Interviewer: How does a binder grip a site made largely of loops, where exposed backbone needs hydrogen bonds and aromatic rings need cover? That is the problem this flavodoxin from Megasphaera elsdenii poses for a 67-residue minibinder.

The target is: MVEIVYWSGTGNTEAMANEIEAAVKAAGADVESVRFEDTNVDDVASKDVILLGCPAMGSEELEDSVVEPFFTDLAPKLKGKKVGLFGSYGWGSGEWMDAWKQRTEDTGATVIGTAIVNEMPDNAPECKELGEAAAKA

The starting binder is: QPSEEEMKEAWRRVDRLAERHPELKGIENGSARPVIGLLREIVAAGEDVPEARAAIAVFERFERAKQ

Predicted complex (target, then binder):
């Protein structure tokens, strides 16, 4: 079971979550997708393969009212888990994703891949690749 | 089109303004059109006018270049 958990303000990261979910399904694995607001840390931590989605906020940071507190509480439970990260951005070089990957690796998780897309995805190769990696994990 | 440094500074201005204007929190960095509207309301209220106008100028150039 692959668990996709995402936050999206404009819908771009939600569209990425949809493309990733479709790729997991097409690869033959069970998957569910939920917003951070609609789940909890213990449920997410119970899954073997976890895909977390958050767009670049402002000057390239994680969303700080929902995602940051959730990830802070989730991080101690990620050791030995397989984690993928994804999100959309409007400008910049992906600094928020680089930092998030490092934080995730520091938990003892294995980062199986990342996917970033400028603005709205349109059959984004990184989304397909992340979904396929998650299905094989 | 604004440079990467101009965009970074514009978003840093938004981050600073959000300390007093919470409607500026939680904005994805591709959402310049909505943030322009919020900044214009701040200017119209007469608050933090130079900083808000500086950010607006950059974001308007960014949005124009996308079209």
């Amino acid at each position: 079971m692959v668990e996709i958990v995402y936050w999206s303000g404009t819908g771009n990261t939600e569209a990425m979550a949809n493309e990733i979910e479709a790729a997991v399904k097409a690869a033959g694995a069970d998957v569910e997708s939920v917003r951070f607001e609609d789940t909890n840390v213990d449920d997410v931590a119970s899954k073997d393969v976890i895909l977390l989605g958050c767009p670049a906020m402002g000057s390239e940071e994680l969303e700080d009212s929902v995602v940051e507190p959730f990830f802070t509480d989730l991080a101690p439970k990620l050791k030995g888990k397989k984690v993928g990260l994804f999100g959309s951005y409007g400008w910049g070089s992906g600094e928020w994703m680089d930092a998030w990957k490092q934080r995730t690796e520091d938990t003892g998780a294995t980062v199986i891949g990342t996917a970033i897309v400028n603005e709205m995805p349109d059959n984004a190769p990184e989304c397909k690749e992340l979904g396929e990696a998650a299905a094989k994990a | 089109q604004p440079s990467e440094e101009e965009m970074k500074e514009a978003w840093r201005r938004v981050d600073r303004l959000a300390e007093r204007h919470p409607e500026l929190k939680g904005i994805e960095n591709g959402s310049a059109r909505p943030v322009i509207g919020l900044l214009r309301e701040i200017v119209a209220a007469g608050e933090d006018v130079p900083e808000a106008r500086a950010a607006i100028a950059v974001f308007e150039r960014f949005e124009r270049a996308k079209q």

Designer: Every structure and binding effect here is a computational prediction, with no experimental measurement behind it. Each round builds on the parent sequence, the best design so far. Residues are the binder's unless I call them the target's.

Interviewer: True or false: asparagine 29 to proline, glycine 30 to phenylalanine and lysine 66 to proline would favor binding.

Designer: False; predicted binding is far worse. In the parent, loop residue Asn29 hydrogen-bonds to the backbone of target Ala56, Gly58 and Gly90, while Lys66 in helix 4 pairs with target Glu119. Proline cannot donate those bonds, but no reliable complex emerges, and any swap could be responsible.

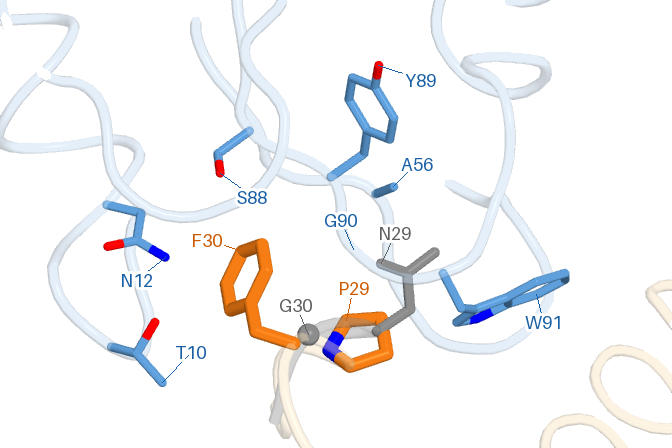
Asparagine 29 to proline and glycine 30 to phenylalanine, with old side chains gray, new ones orange and target residues, including Ala56 and Trp91, blue. Dashes in these pictures mark polar contacts in a single prediction; the text follows the consensus of the predictions, so the two can differ.

Interviewer: Are glutamate 4 to arginine, tryptophan 11 to phenylalanine and phenylalanine 62 to tyrosine likely to harm binding?

Designer: Yes, likely harmful. In helix 1, Arg4 gains salt bridges to target Glu60 and Glu95, but the smaller Phe11 loses target Ser59. Tyr62 in helix 4 bonds to target Gly90, while Lys8 loses its salt bridge and Asn29 a hydrogen bond. The losses may outweigh the gains.

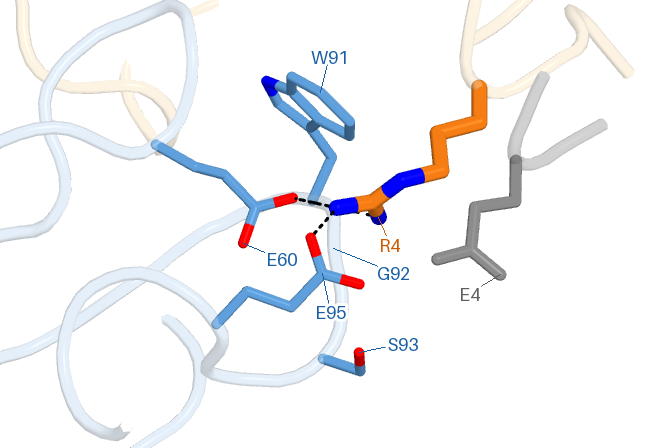
Glutamate 4 to arginine, with target Glu60, Trp91 and Glu95.

Interviewer: Hypothetically, would glutamate 28 to asparagine and phenylalanine 62 to lysine make binding worse or better?

Designer: Worse, by prediction, with no dependable placement. The parent's Glu28 reaches from the loop to bond with target Gly9 and Thr10, and Phe62 rests against target Trp91. Asparagine is shorter and uncharged, and lysine lacks a ring, so both patches may suffer.

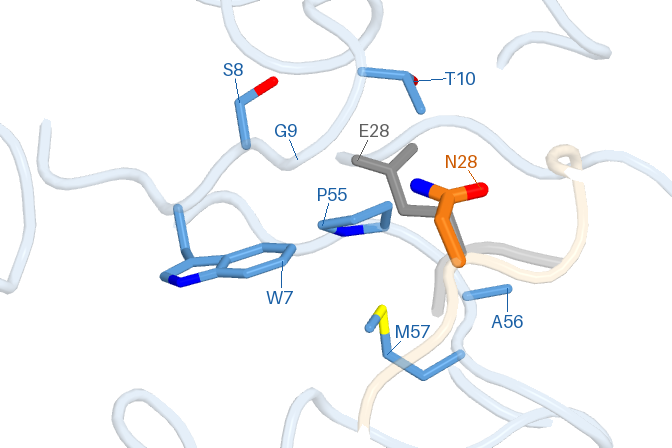
Glutamate 28 to asparagine, with target Gly9 and Thr10.

Interviewer: Would a variant with glycine 26 to leucine, alanine 32 to threonine and proline 34 to glutamate outcompete the parent?

Designer: Yes, it is predicted to, and it becomes the parent sequence. Where glycine only grazes target Trp7 and Met57, Leu26 in helix 2 meets target Gly9. The helix 3 swaps make no lasting contact. Glu28 gains bonds to target Ser8, Thr10 and Gly11, suggesting a better-seated loop, although Ile27 loses its backbone bond to target Gly58.

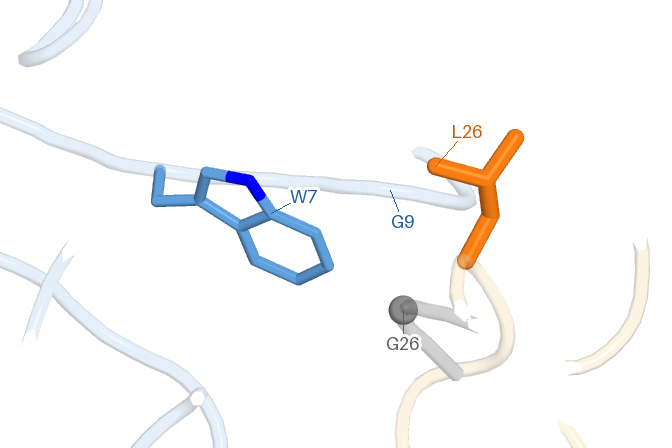
Glycine 26 to leucine, with the old binder overlaid on the new pose, beside target Trp7 and Gly9.

Interviewer: True or false: lysine 8 to phenylalanine, asparagine 29 to valine and lysine 66 to arginine would favor binding.

Designer: False; they are predicted to disfavor it strongly, leaving the binding mode uncertain. Valine lacks the amide that Asn29 offers the target backbone, a plausible cause. However, Lys8 in helix 1, which touches target Ser59 and Trp91, changes too, as does the salt-bridging Lys66.

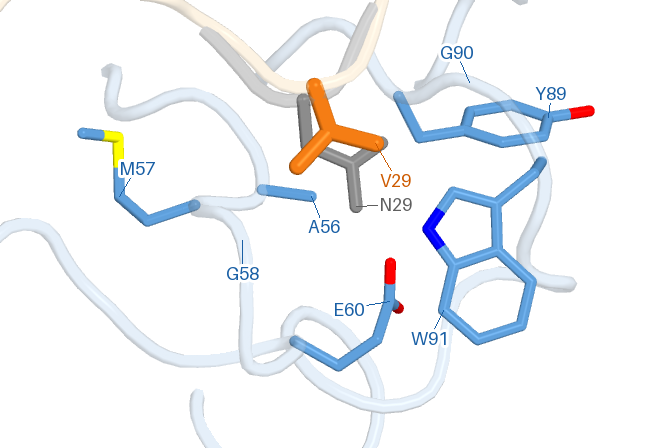
Asparagine 29 to valine, with target Ala56, Gly58 and Trp91.

Interviewer: Are lysine 8 to tryptophan and tryptophan 11 to threonine likely to be harmful?

Designer: Yes, weaker binding is expected. Trp8 lies against target Glu60, Trp91 and Gly92, and Thr11 hydrogen-bonds to target Trp91, but Asn29 loses its bond to target Gly90. Moving the large ring along helix 1 apparently fails to replace Trp11's packing.

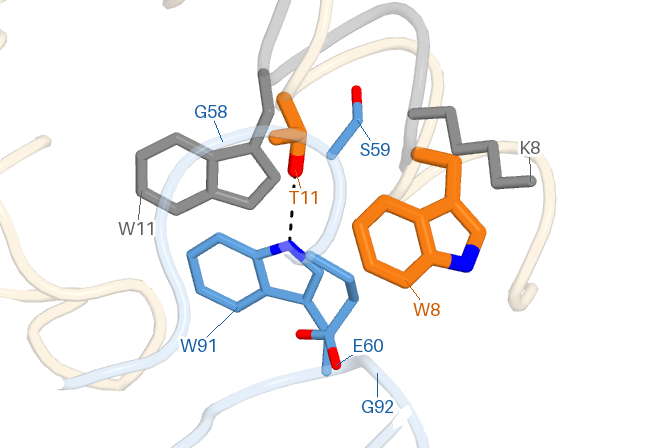
Lysine 8 to tryptophan and tryptophan 11 to threonine, with target Gly58, Glu60 and Trp91.

Interviewer: Would lysine 25 to arginine, serine 31 to alanine and proline 50 to glutamate make binding worse or better?

Designer: Worse, as modelled. Arg25 in helix 2 gains a salt bridge to target Asp64, and Glu50 in helix 4 stays off the interface. Loop residue 31 loses its hydroxyl and its bonds to target Thr10 and Asn12, while Glu28 loses target Ser8, which may explain the decline.

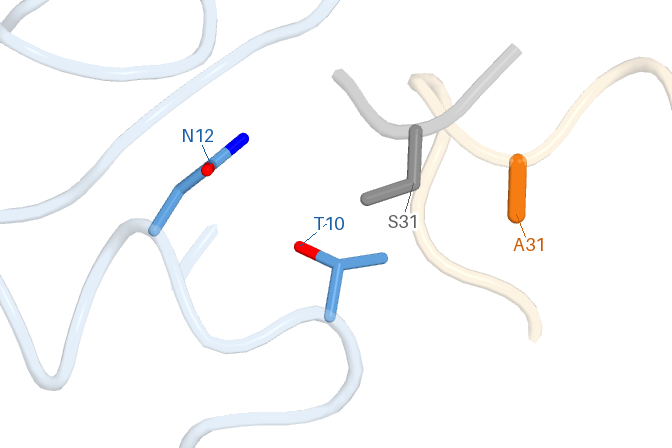
Serine 31 to alanine, with target Thr10 and Asn12.

Interviewer: Would methionine 7 to phenylalanine with glycine 30 to glutamine outcompete the parent?

Designer: No, it is predicted to lose badly, with no convincing complex. Met7 in helix 1 normally leans on target Trp91, and Gly30 skims target Asn12, Tyr89 and Gly90. Glutamine may crowd the loop, though the swaps cannot be separated.

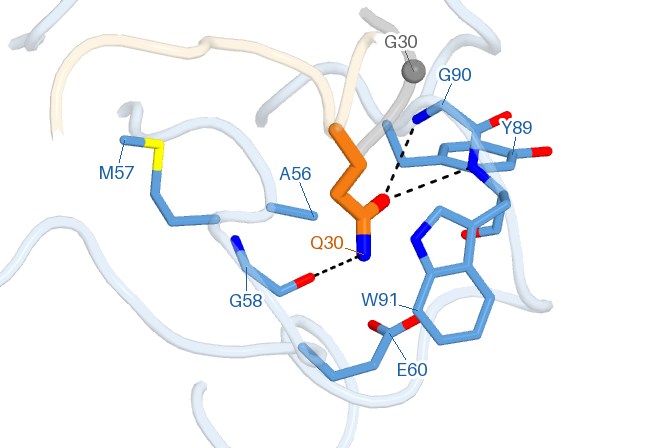
Glycine 30 to glutamine, with the old binder overlaid on the new pose, near target Tyr89 and Gly90.

Interviewer: True or false: methionine 7 to isoleucine, lysine 8 to methionine and leucine 26 to tryptophan would favor binding.

Designer: False; computed binding is worse. Both helix 1 positions still touch target Trp91, but Trp26 contacts target Trp7 instead of Gly9. The bonds around Glu28 rearrange, so the bulky ring may be shifting the loop.

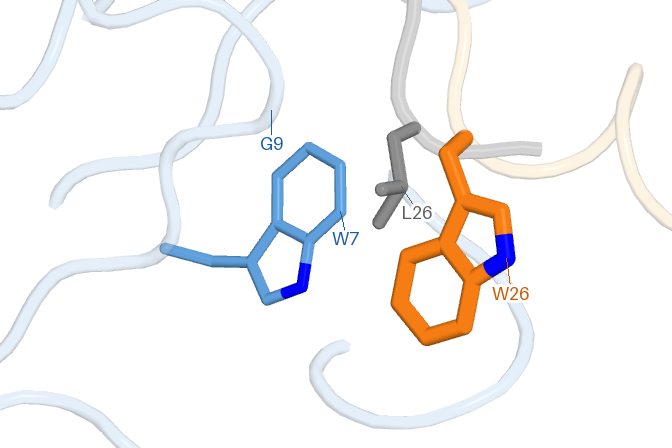
Leucine 26 to tryptophan, with target Trp7 and Gly9.

Interviewer: Are leucine 17 to isoleucine and valine 35 to leucine likely to harm binding?

Designer: No, the predicted benefit is large, and both enter the parent sequence. These positions, in helices 1 and 3, have no stable target contact before or after. Glu4 settles against target Trp91 and away from target Glu95, which hardly explains so much. Better internal packing is one possibility.

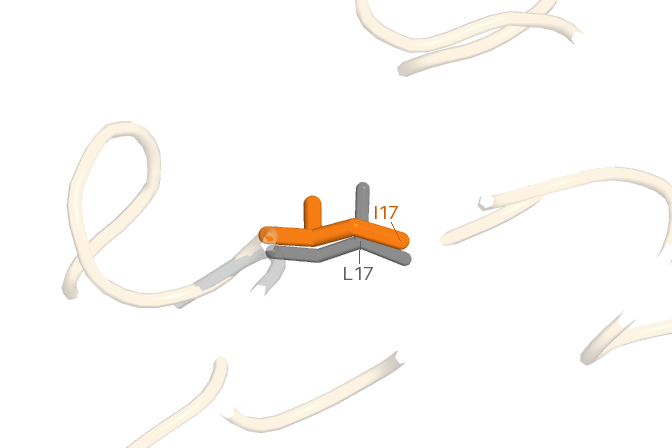
Leucine 17 to isoleucine, with no target residue near enough to draw.

Interviewer: Hypothetically, would asparagine 29 to proline and alanine 52 to serine make binding worse or better?

Designer: Far worse, by prediction. Pro29 still touches target Ala56 and Met57 but forfeits all of asparagine's hydrogen bonds. Ser52 in helix 4 stays off the interface, making proline the likelier cause.

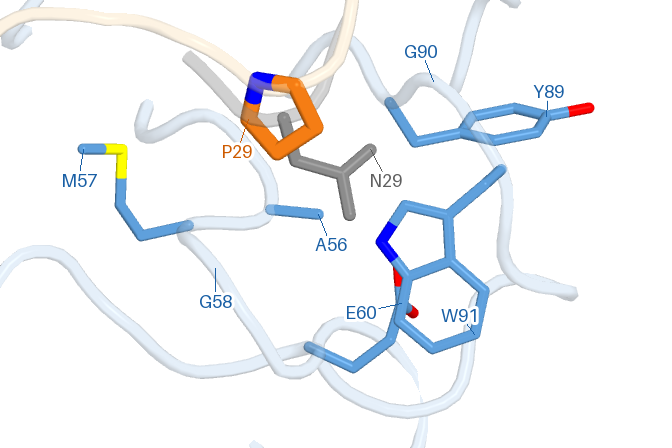
Asparagine 29 to proline, with target Ala56, Met57 and Trp91.

Interviewer: Would a variant with arginine 13 to isoleucine, glycine 30 to tyrosine and serine 31 to glutamine outcompete the parent?

Designer: No, it is expected to lose heavily. Tyr30 takes over Ser31's bonds to target Thr10 and Asn12, but Leu26 and Glu28 lose contacts, suggesting that added bulk displaces the loop. Position 13, in helix 1, makes no lasting contact.

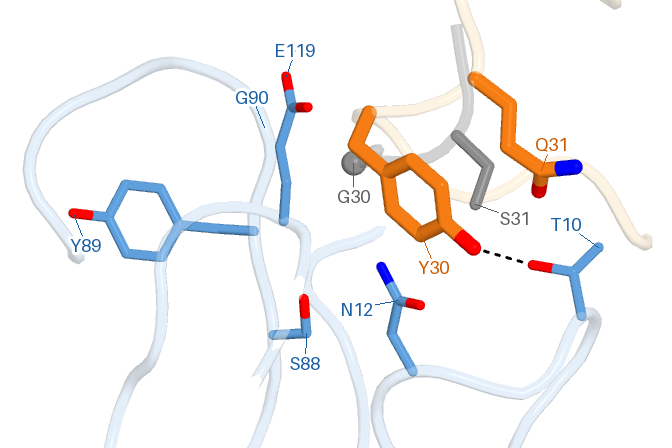
Glycine 30 to tyrosine and serine 31 to glutamine, with target Thr10, Asn12 and Glu119.

Interviewer: True or false: serine 31 to alanine, arginine 40 to glutamate and proline 50 to glutamate would favor binding.

Designer: False; modelled binding falls sharply. Ala31 still touches target Thr10 but loses serine's hydrogen bonds. Neither new glutamate engages the target, so contacts leave the size of the drop unexplained. The charge reversal in helix 3 might contribute.

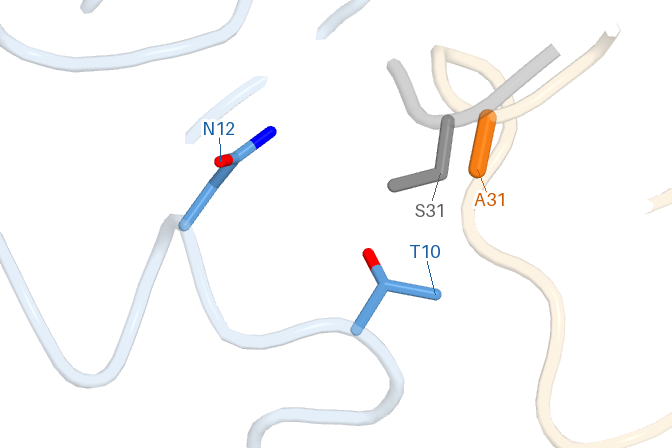
Serine 31 to alanine, beside target Thr10 and Asn12.

Interviewer: Are glutamate 4 to arginine and asparagine 29 to threonine likely to be harmful?

Designer: No, they are predicted to be neutral, so the parent stays. Arg4 pairs with target Glu95, and Thr29 keeps bonds to the backbone of target Ala56 and Gly90. A hydroxyl may substitute for the amide, though one swap could be offsetting the other.

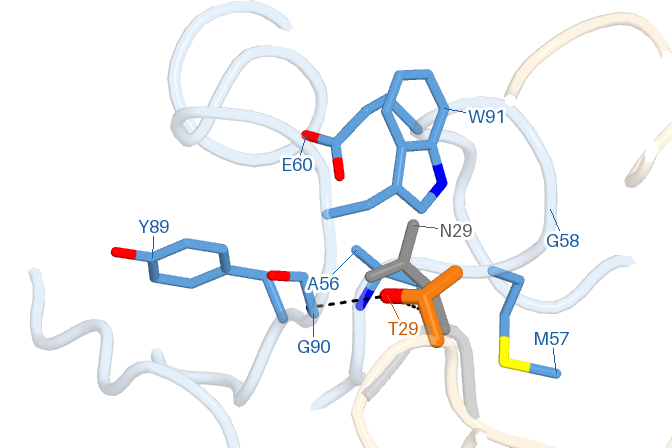
Asparagine 29 to threonine, with target Ala56, Gly90 and Trp91.

Interviewer: Would glutamate 28 to threonine and glycine 30 to lysine make binding worse or better?

Designer: Much worse, as computed, with no trustworthy placement. The parent's Glu28 bonds to target Ser8, Thr13 and the backbone from Gly9 to Thr13, a nest of donors suited to a carboxylate. Threonine lacks that reach and charge, and lysine may overfill glycine's space.

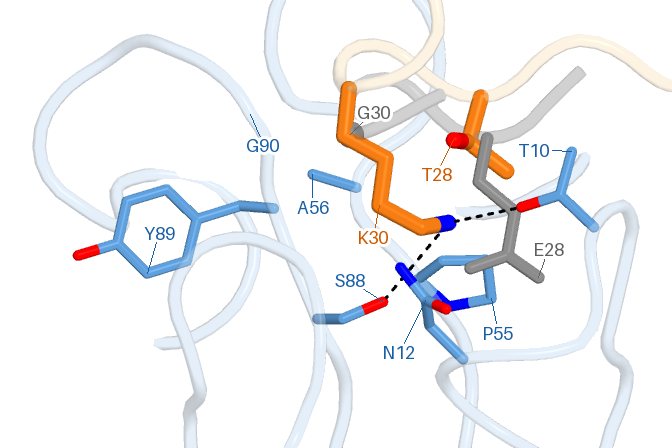
Glutamate 28 to threonine and glycine 30 to lysine, with target Thr10, Asn12 and Tyr89.

Interviewer: Would lysine 25 to arginine, serine 31 to alanine and proline 50 to glutamate outcompete the current parent?

Designer: Yes, by a slight predicted margin, and they are kept. Arg25, like lysine, only brushes target Trp7 and Met57, and Glu50 makes no lasting contact. Ala31 touches target Thr10 without serine's bonds. Trp11 gains packing on target Trp91, while Asn29 loses bonds to target Gly90 and Trp91. Contacts don't clearly explain the gain. These same swaps lose without Ile17 and Leu35, so background seems to matter.

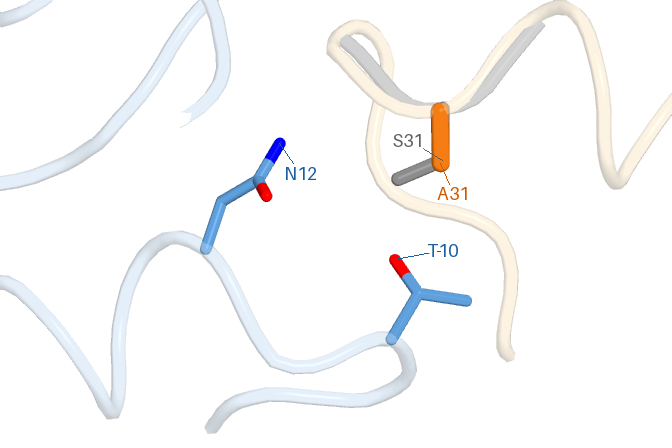
Serine 31 to alanine, near target Thr10 and Asn12.

Interviewer: Which design comes out best?

Designer: That one, with a confidently modelled interface and far better predicted binding than the start: QPSEEEMKEAWRRVDRIAERHPELRLIENGATRELIGLLREIVAAGEDVEEARAAIAVFERFERAKQ

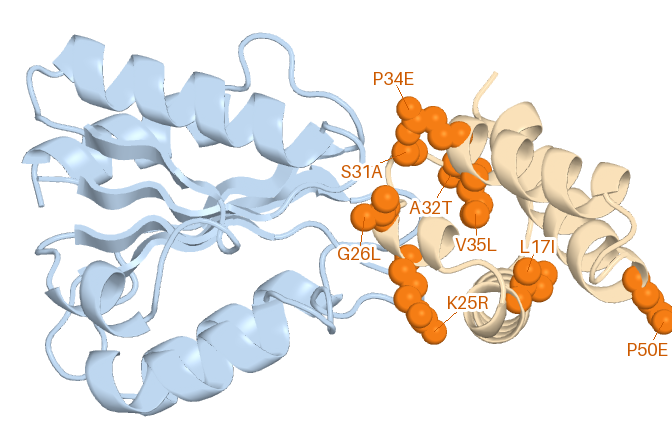
The final complex, with the target pale blue, the binder pale orange and side chains differing from the start as orange spheres.

Interviewer: What does this target want from a binder?

Designer: The predictions favor a loop with glutamate at 28 for the target's Ser8 to Thr13 segment, a small hydrogen-bonding residue at 29, asparagine or perhaps threonine, and glycine at 30. They favor nonpolar cover for target Trp91 from Met7, Trp11 and Phe62, with Lys66 pairing with target Glu119. Leu26 at the edge and Ile17 and Leu35 away from the interface arrive in favorable combinations, though none earns credit alone. They argue against shortening Glu28, proline or valine at 29, bulk at 30 and shrinking Trp11, each judged alongside other swaps.